# Side-chain requirements of a minibinder against a Porphyromonadaceae single-strand binding family protein

Target sequence: MPQLPPTNQVILTGELTEEPSVHYLAPDFPEVRLRLKTEEEITGREGGRPYLQRLYHRIIARGQAGIALEHLHAGSHISIAGRIEYVRETDREGRVSTSTEIVALRVRIHQTSPAPDHQGGAKPTAPSFDAQRYKPAEDEDPLS

Starting binder sequence: SEAARRKERLRREFRRGMREAGGSRELTAWTERFAEKALAARPPDEAERVLALILRLYRNIVTFQRANQ

Modelled complex:
């Protein structure tokens, strides 16, 4: 049986449902956690009614990917490419649990949302980060 | 001092981890900047934990770049 190359890639496009959680581990090295909602309309079978499938994803962006995302607000629309990872946690009773995280390694911001108390409006595309090219945030276009 | 010796040991182990992962010179140099900032900003126990996360990110980037060549 032919072997397929090992692959671990996740590509998601959706909307932030919460304000990003930002924690600086070192100067210029944040850890940014996001909750990203994806919604898909699923066509009903045999002419049945379509329904909306909503999924909520835990995204973690560290370093420059985090810097690119730390200023966003709930309602922002982004795409990410990254990896699925599992983090083991042990509570005080010694019980082990596993949580799923998606590590963002390429991010693209399609639409920014203002802070919750601002007048709303669509925003231009903001700066991005791409680990394929490995560039510090200061190299990104600041047109936004 | 003991803190300085511990930090030097952490730096050596971190660099060994990067060599084992095999990233480019540019990515390695870029990543070392963050590691040095963490070593300067934190006591050795905390720096060790942060360096582990930085090395994990380094490995993730190397893997991502190879998959998307």
């Amino acid at each position: 049986m032919p072997q397929l190359p090992p692959t671990n890639q996740v590509i998601l496009t959706g909307e932030l449902t919460e304000e990003p959680s930002v924690h600086y581990l070192a100067p210029d090295f944040p850890e940014v956690r996001l909750r990203l909602k994806t919604e898909e309309e699923i066509t009903g079978r045999e002419g049945g009614r379509p329904y909306l499938q909503r999924l909520y994803h835990r995204i973690i962006a560290r370093g420059q990917a985090g810097i690119a995302l730390e200023h966003l607000h709930a309602g922002s629309h982004i795409s990410i490419a990254g990896r699925i990872e599992y983090v083991r946690e042990t509570d005080r009773e010694g019980r082990v649990s596993t949580s799923t995280e998606i590590v963002a390694l390429r991010v693209r911001i399609h639409q920014t949302s203002p802070a919750p108390d601002h007048q709303g409006g669509a925003k231009p595309t903001a700066p991005s980060f791409d680990a394929q090219r490995y560039k510090p945030a200061e190299d990104e276009d600041p047109l936004s | 001092s003991e803190a300085a010796r511990r930090k030097e040991r952490l730096r050596r182990e971190f660099r060994r981890g990067m060599r084992e992962a095999g990233g480019s010179r540019e990515l390695t140099a870029w990543t070392e900047r963050f590691a040095e900032k963490a070593l300067a900003a934190r006591p050795p126990d905390e720096a060790e934990r942060v360096l582990a996360l930085i090395l994990r990110l380094y490995r993730n980037i190397v893997t991502f770049q190879r998959a998307n060549q």

The target is a single-strand binding family protein from Porphyromonadaceae. The 69-residue binder initially lays its second helix against target Pro27, Asp28, Phe29 and Gln64, while its third helix reaches strands bearing Arg83, Glu85, Leu105 and Arg106. Both helices also touch the target's C-terminal region.

All structures and binding effects described here are computed estimates that await experimental testing. Each variant is built from and compared with the reference, the best design so far, beginning with the starting binder. Mutations always refer to the binder.

## Arginine 56 to aspartate

Mutating arginine 56 to aspartate, in the third helix, is predicted to weaken binding. Arg56 forms a salt bridge with target Glu85, so reversing its charge probably turns attraction into repulsion, although the variant cannot be placed reliably on the target.

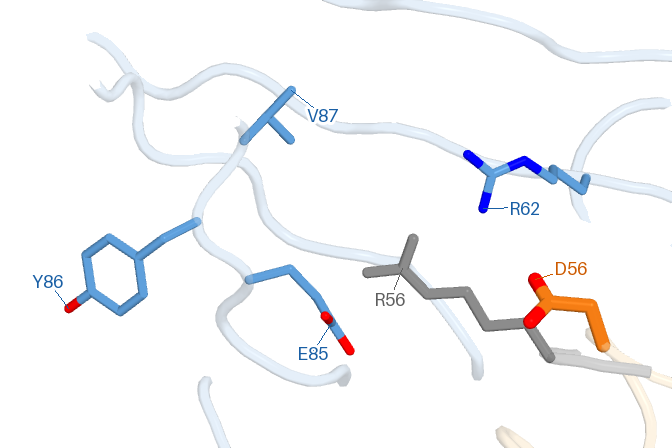
Arginine 56 to aspartate, with the old side chain in gray, the new one in orange and target Arg62, Glu85, Tyr86 and Val87 in blue. These views use one predicted model apiece and draw its polar contacts as dashes; the text counts only contacts that most of the models share.

## Asparagine 60 to tryptophan

One turn further along, asparagine 60 to tryptophan gives much lower predicted affinity. Asn60 rests against target Arg83 and Leu105 and hydrogen bonds to Glu85. No dependable arrangement emerges for the variant, perhaps because the indole ring is too large for this space.

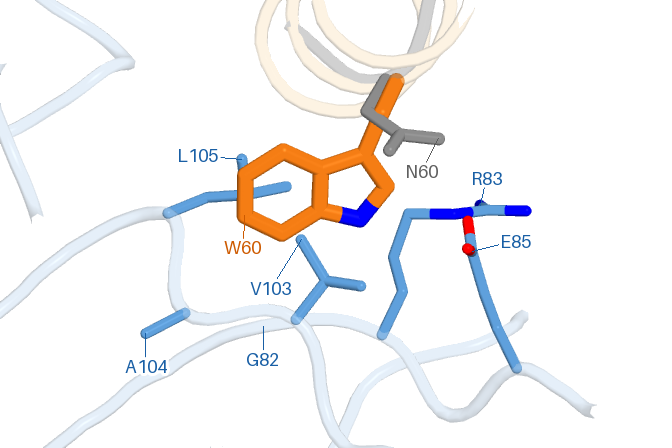
Asparagine 60 to tryptophan, overlaid on the reference pose beside target Arg83, Glu85 and Leu105.

## Glutamine 69 to tyrosine

Changing the terminal glutamine 69 to tyrosine is expected to reduce affinity sharply. Gln69 only grazes target Gln132, and the variant's placement is uncertain, so the contacts do not explain an effect this large.

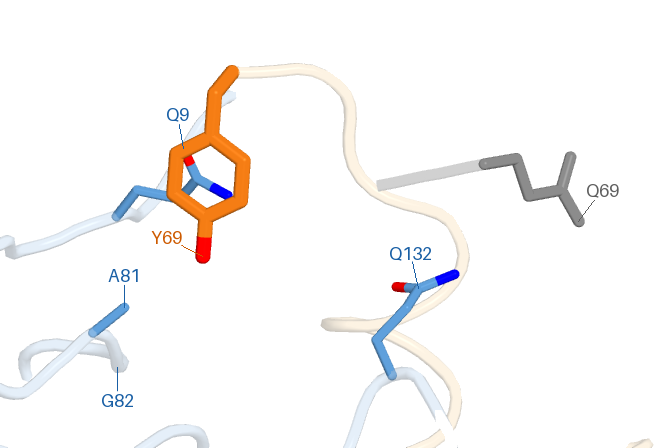
Glutamine 69 to tyrosine, overlaid on the reference pose near target Gln9, Ala81 and Gln132.

## Asparagine 68 to aspartate

With asparagine 68 to aspartate, at the end of the third helix, predicted affinity is far lower. Asn68 hydrogen bonds to target Gln132 through its backbone, which aspartate could also do. The added charge may be responsible, but there is no reliable pose to show how.

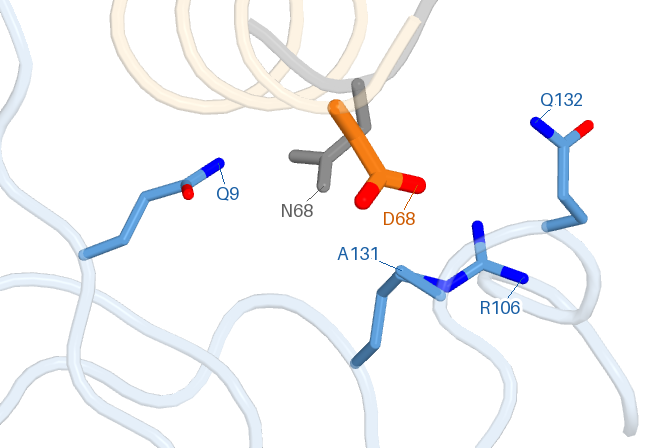
Asparagine 68 to aspartate, with target Gln9, Arg106, Ala131 and Gln132.

## Arginine 42 to methionine

Arginine 42 to methionine, in the loop between the second and third helices, is predicted to strengthen binding greatly. Arg42 hydrogen bonds to the backbone of target Tyr24 and Leu25, whereas Met42 lies against Ala26, and the binder shifts. Binder Phe34 gains contacts with target Gly63, Gln64 and Ile67. Meanwhile, binder Leu27 and Trp30 leave target Tyr134, and binder Val50 draws back from target Leu25.

The flexible, nonpolar methionine plausibly permits a pose that buries Phe34 more fully. This variant becomes the reference.

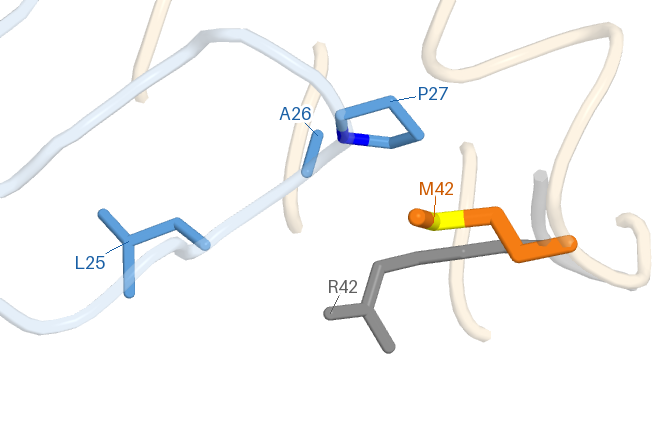
Arginine 42 to methionine beside target Leu25, Ala26 and Pro27, with the previous binder overlaid on the new pose.

## Asparagine 68 to phenylalanine

Mutating asparagine 68 to phenylalanine is expected to reduce affinity substantially. In the shifted reference, Asn68 hydrogen bonds to target Gln9, and the ring replaces that bond with packing against Gln9 and Ile11. Together with the aspartate result, this suggests a preference for a neutral, polar amide.

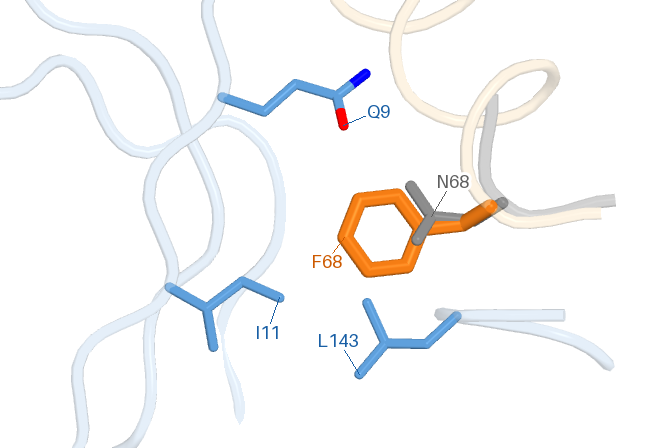
Asparagine 68 to phenylalanine near target Gln9, Ile11 and Leu143, with the reference overlaid on the new pose.

## Phenylalanine 34 to isoleucine

In the second helix, phenylalanine 34 to isoleucine lowers predicted affinity steeply. The ring spans target Phe29, Gly63, Gln64 and Ile67. A shorter, branched side chain probably cannot cover that surface, and the variant has no well-defined pose.

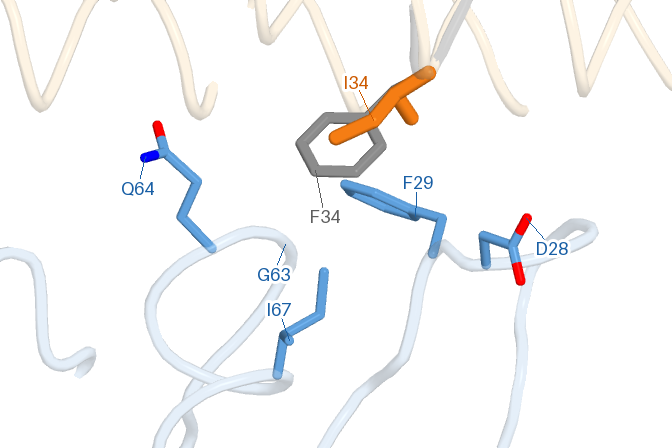
Phenylalanine 34 to isoleucine, overlaid on the reference pose among target Phe29, Gly63, Gln64 and Ile67.

## Asparagine 60 to aspartate

Asparagine 60 to aspartate is expected to enhance affinity. Nearly identical in shape, Asp60 retains the packing against target Arg83 and Leu105. Its charge may complement Arg83, although the model also places like charges together: binder Asp60 near target Glu85, and binder Arg56 near target Arg83. The mutation joins Met42 in the reference.

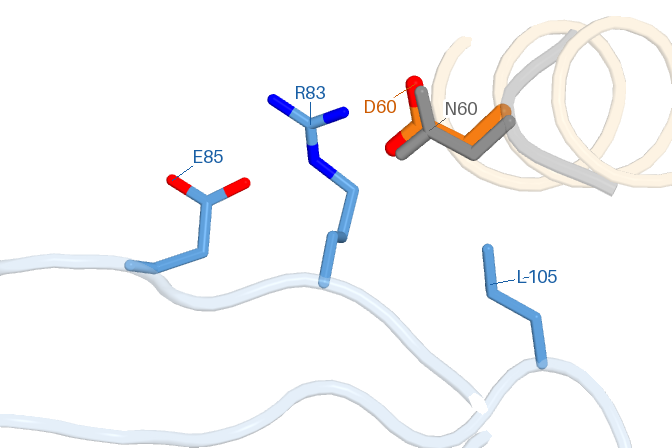
Asparagine 60 to aspartate, with target Arg83, Glu85 and Leu105.

## Arginine 56 to histidine

Changing arginine 56 to histidine is predicted to weaken binding markedly. It removes a positive charge from beside target Arg83, but reduces the salt bridge with Glu85 to a glancing contact. As with aspartate here, the likely cost is the loss of a long, cationic partner for Glu85.

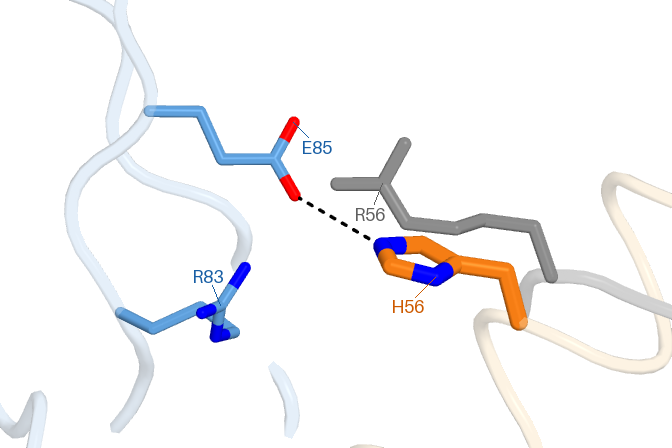
Arginine 56 to histidine, with target Arg83 and Glu85.

## Aspartate 60 to tyrosine

For aspartate 60 to tyrosine, predicted affinity is much lower. The compact acid fits against target Arg83 and Leu105, while the tyrosine variant cannot be positioned with confidence. This echoes tryptophan and suggests little room for an aromatic ring.

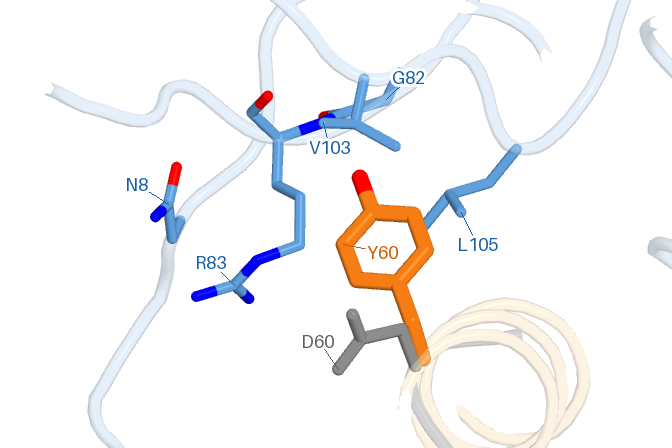
Aspartate 60 to tyrosine, overlaid on the reference pose near target Gly82, Arg83, Val103 and Leu105.

## Glutamine 65 to leucine and alanine 67 to serine

Combining glutamine 65 to leucine with alanine 67 to serine, both in the third helix, is expected to reduce affinity greatly. Gln65 hydrogen bonds to the backbone of target Pro142 and Leu143 and lies against Leu143 and Ser144, while Ala67 merely brushes target Gln9. Leucine's side chain cannot make those bonds, but the variant's pose is uncertain and neither mutation is tested alone.

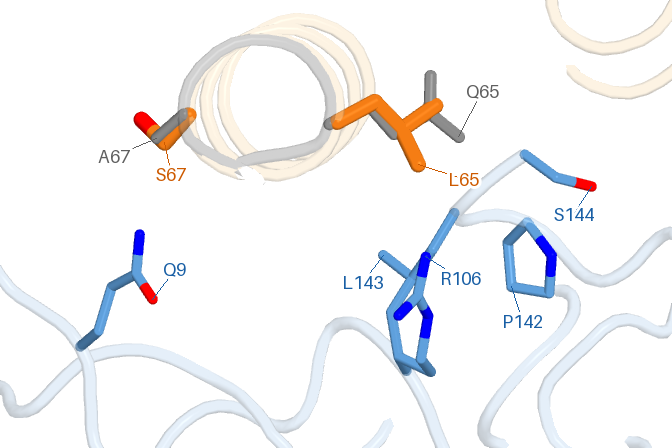
Glutamine 65 to leucine and alanine 67 to serine, overlaid on the reference pose with target Gln9, Pro142, Leu143 and Ser144.

## Valine 50 to phenylalanine

Valine 50 to phenylalanine, early in the third helix, is predicted to weaken binding considerably. Val50 scarcely reaches target Leu25 and Ala26, whereas the ring engages Ala26, Phe29 and Phe129. However, the binder moves, and its Phe34, Leu57 and Asn68 lose their respective contacts with target Gln64, Phe29 and Gln9. Local packing apparently comes at the expense of the wider fit.

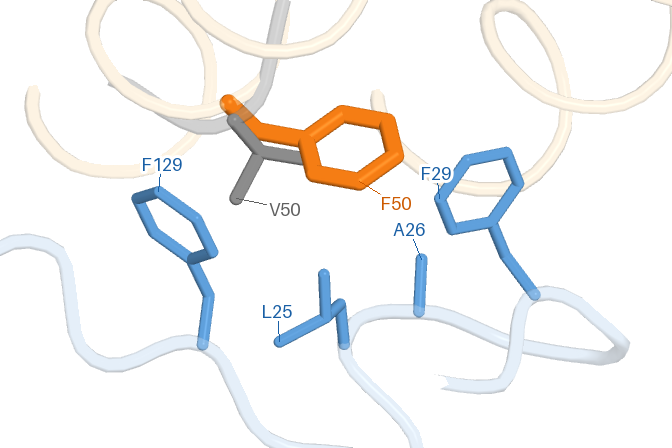
Valine 50 to phenylalanine near target Leu25, Ala26, Phe29 and Phe129, with the reference overlaid on the new pose.

## Aspartate 60 to valine and phenylalanine 64 to tyrosine

Together, aspartate 60 to valine and phenylalanine 64 to tyrosine give far lower predicted affinity. Valine removes the charge beside target Arg83, and tyrosine adds a hydroxyl to a third-helix ring nestled among target Gln9, Ala81, Leu105 and Arg106. Either could be costly, and no trustworthy pose helps to separate them.

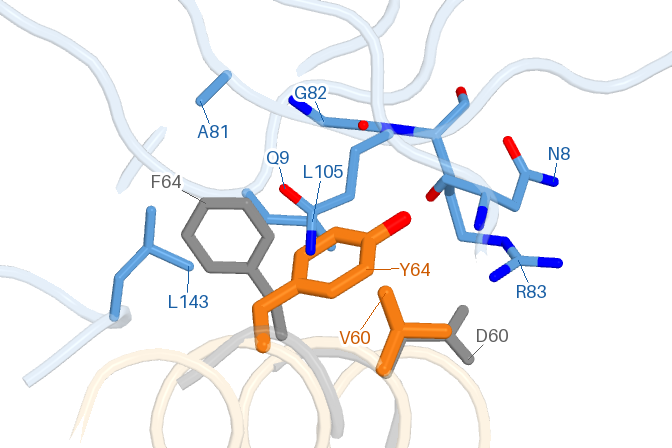
Aspartate 60 to valine and phenylalanine 64 to tyrosine, overlaid on the reference pose with target Gln9, Ala81, Arg83 and Leu105.

## Tryptophan 30 to tyrosine

Mutating tryptophan 30 to tyrosine, in the second helix, is expected to reduce affinity sharply. Both rings contact target Gln64, but the pose changes and binder Phe34 loses its own contact with that residue. The larger indole may help hold the helix in position.

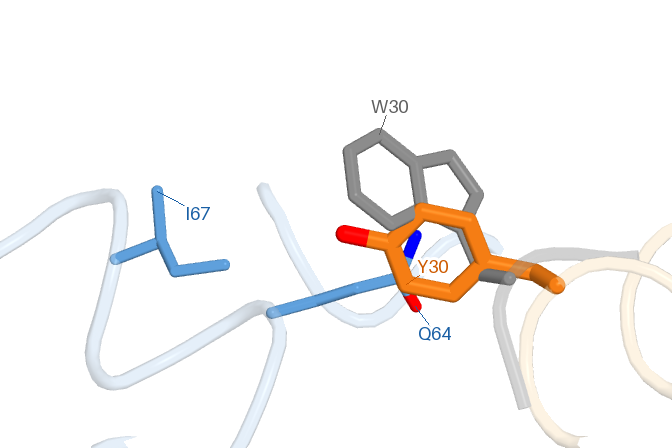
Tryptophan 30 to tyrosine, with target Gln64 and Ile67.

## Lysine 37 to arginine

On the same helix, lysine 37 to arginine is predicted to weaken binding severely. Lys37 runs along target Pro27 and Asp28, forming a salt bridge with the latter. The variant keeps the charge yet lacks a reliable pose, suggesting that the broader guanidinium group fits poorly.

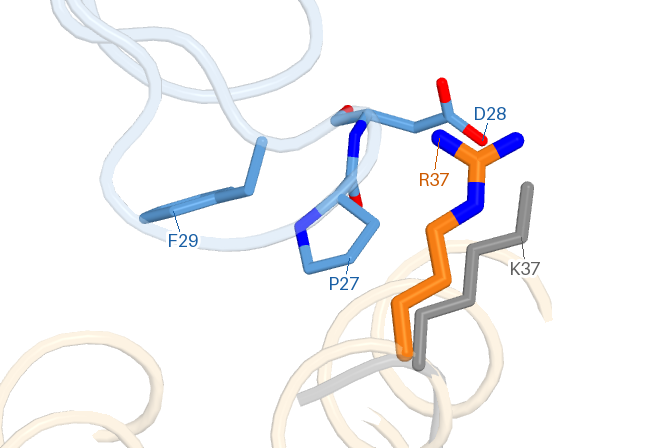
Lysine 37 to arginine, overlaid on the reference pose beside target Pro27, Asp28 and Phe29.

## Leucine 27 to lysine

With leucine 27 to lysine, early in the second helix, predicted affinity is lower. Leu27 lightly touches target Gln64 and Pro142, while lysine makes no persistent contact. Such marginal interactions offer only a weak explanation.

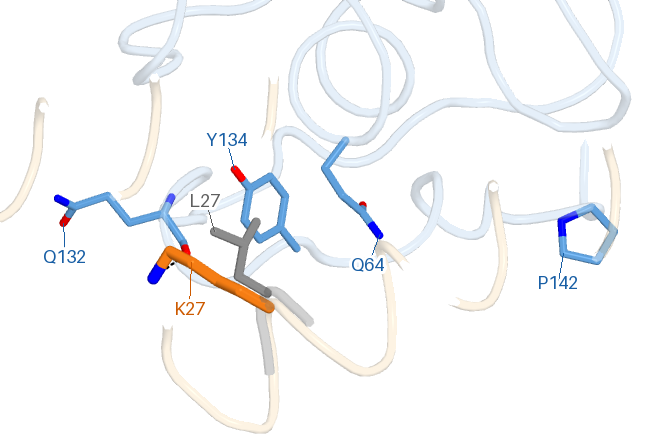
Leucine 27 to lysine, with target Gln64, Gln132, Tyr134 and Pro142.

## Leucine 53 to isoleucine and glutamine 65 to aspartate

Pairing leucine 53 to isoleucine with glutamine 65 to aspartate, both in the third helix, is expected to enhance affinity. Leu53 only skims target Leu25, whereas Ile53 settles against Leu25 and Phe29. Asp65 exchanges glutamine's contacts with the target's tail for a salt bridge to target Arg106, an option leucine lacks. Binder Asp60 also gains a salt bridge to target Arg83.

Both packing and charge pairing may contribute, though their shares cannot be separated. The two mutations are carried into the reference.

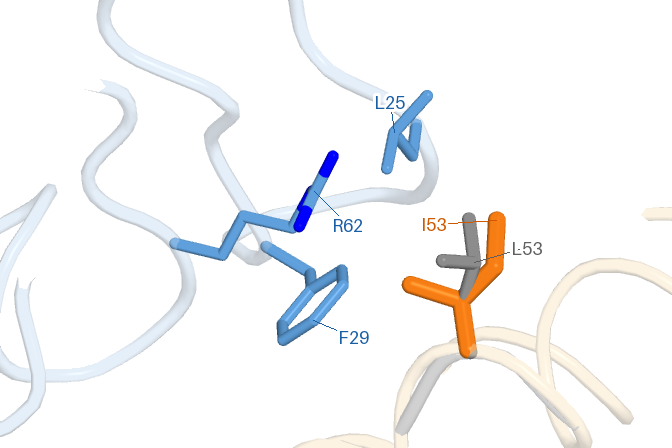
Leucine 53 to isoleucine near target Leu25, Phe29 and Arg62, with the previous binder overlaid on the new pose.

## Alanine 38 to valine and methionine 42 to histidine

Alanine 38 to valine, in the second helix, together with methionine 42 to histidine is predicted to weaken binding greatly. Val38 presses on target Ala26, which alanine hardly reaches, and His42 trades methionine's contact with Ala26 for a hydrogen bond to the backbone of target Leu25. Binder Ile53 loses target Phe29. The hydrogen bond recalls Arg42, but the added bulk at position 38 could equally be responsible.

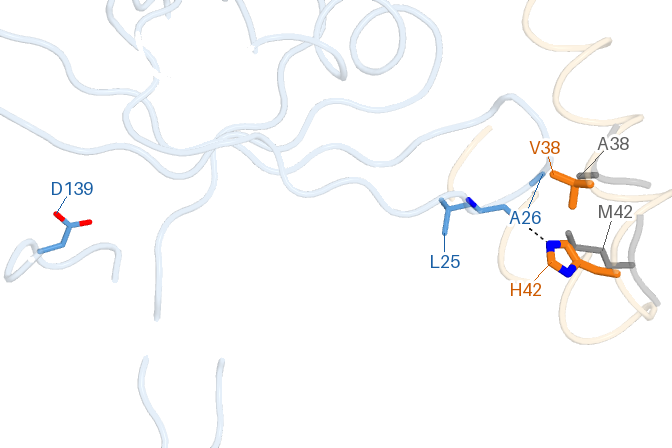
Alanine 38 to valine and methionine 42 to histidine, with target Leu25, Ala26 and Asp139.

## The final design and the preferences of the target

The best design carries arginine 42 to methionine, leucine 53 to isoleucine, asparagine 60 to aspartate and glutamine 65 to aspartate. Its predicted affinity is much higher than that of the starting binder, and its interface is modelled with confidence.

Final binder sequence: SEAARRKERLRREFRRGMREAGGSRELTAWTERFAEKALAAMPPDEAERVLAIILRLYRDIVTFDRANQ

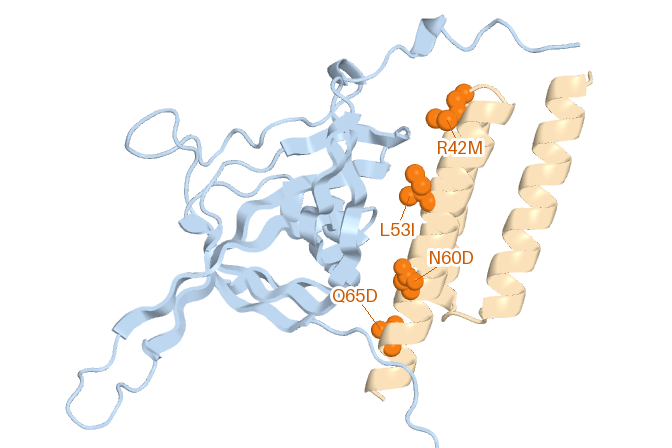
The final complex, with the target in pale blue, the binder in pale orange and side chains that differ from the start as orange spheres.

The predictions favor a nonpolar cluster around target Phe29, supplied by binder Phe34, Ile53, Ile54 and Leu57. On its flanks, Trp30 meets target Gln64 and Met42 meets target Ala26. Binder Ile61 and Phe64 cover a second patch around target Leu105.

Around these patches, the predictions favor matched polar partners: lysine at binder position 37 for target Asp28, arginine at 56 for Glu85, a compact aspartate at 60 for Arg83, and a neutral asparagine at 68 for Gln9. Aspartate at 65 pairs with target Arg106, although its benefit is seen only alongside Ile53.

They disfavor aromatic rings at binder positions 50, 60, 68 and 69, smaller replacements for Trp30 and Phe34, lysine at 27, and loss of the positive charge at 56. Even a conservative exchange, such as arginine at 37, can sharply lower predicted affinity, and extra local contacts appear worthwhile only when they suit the fit of both helices.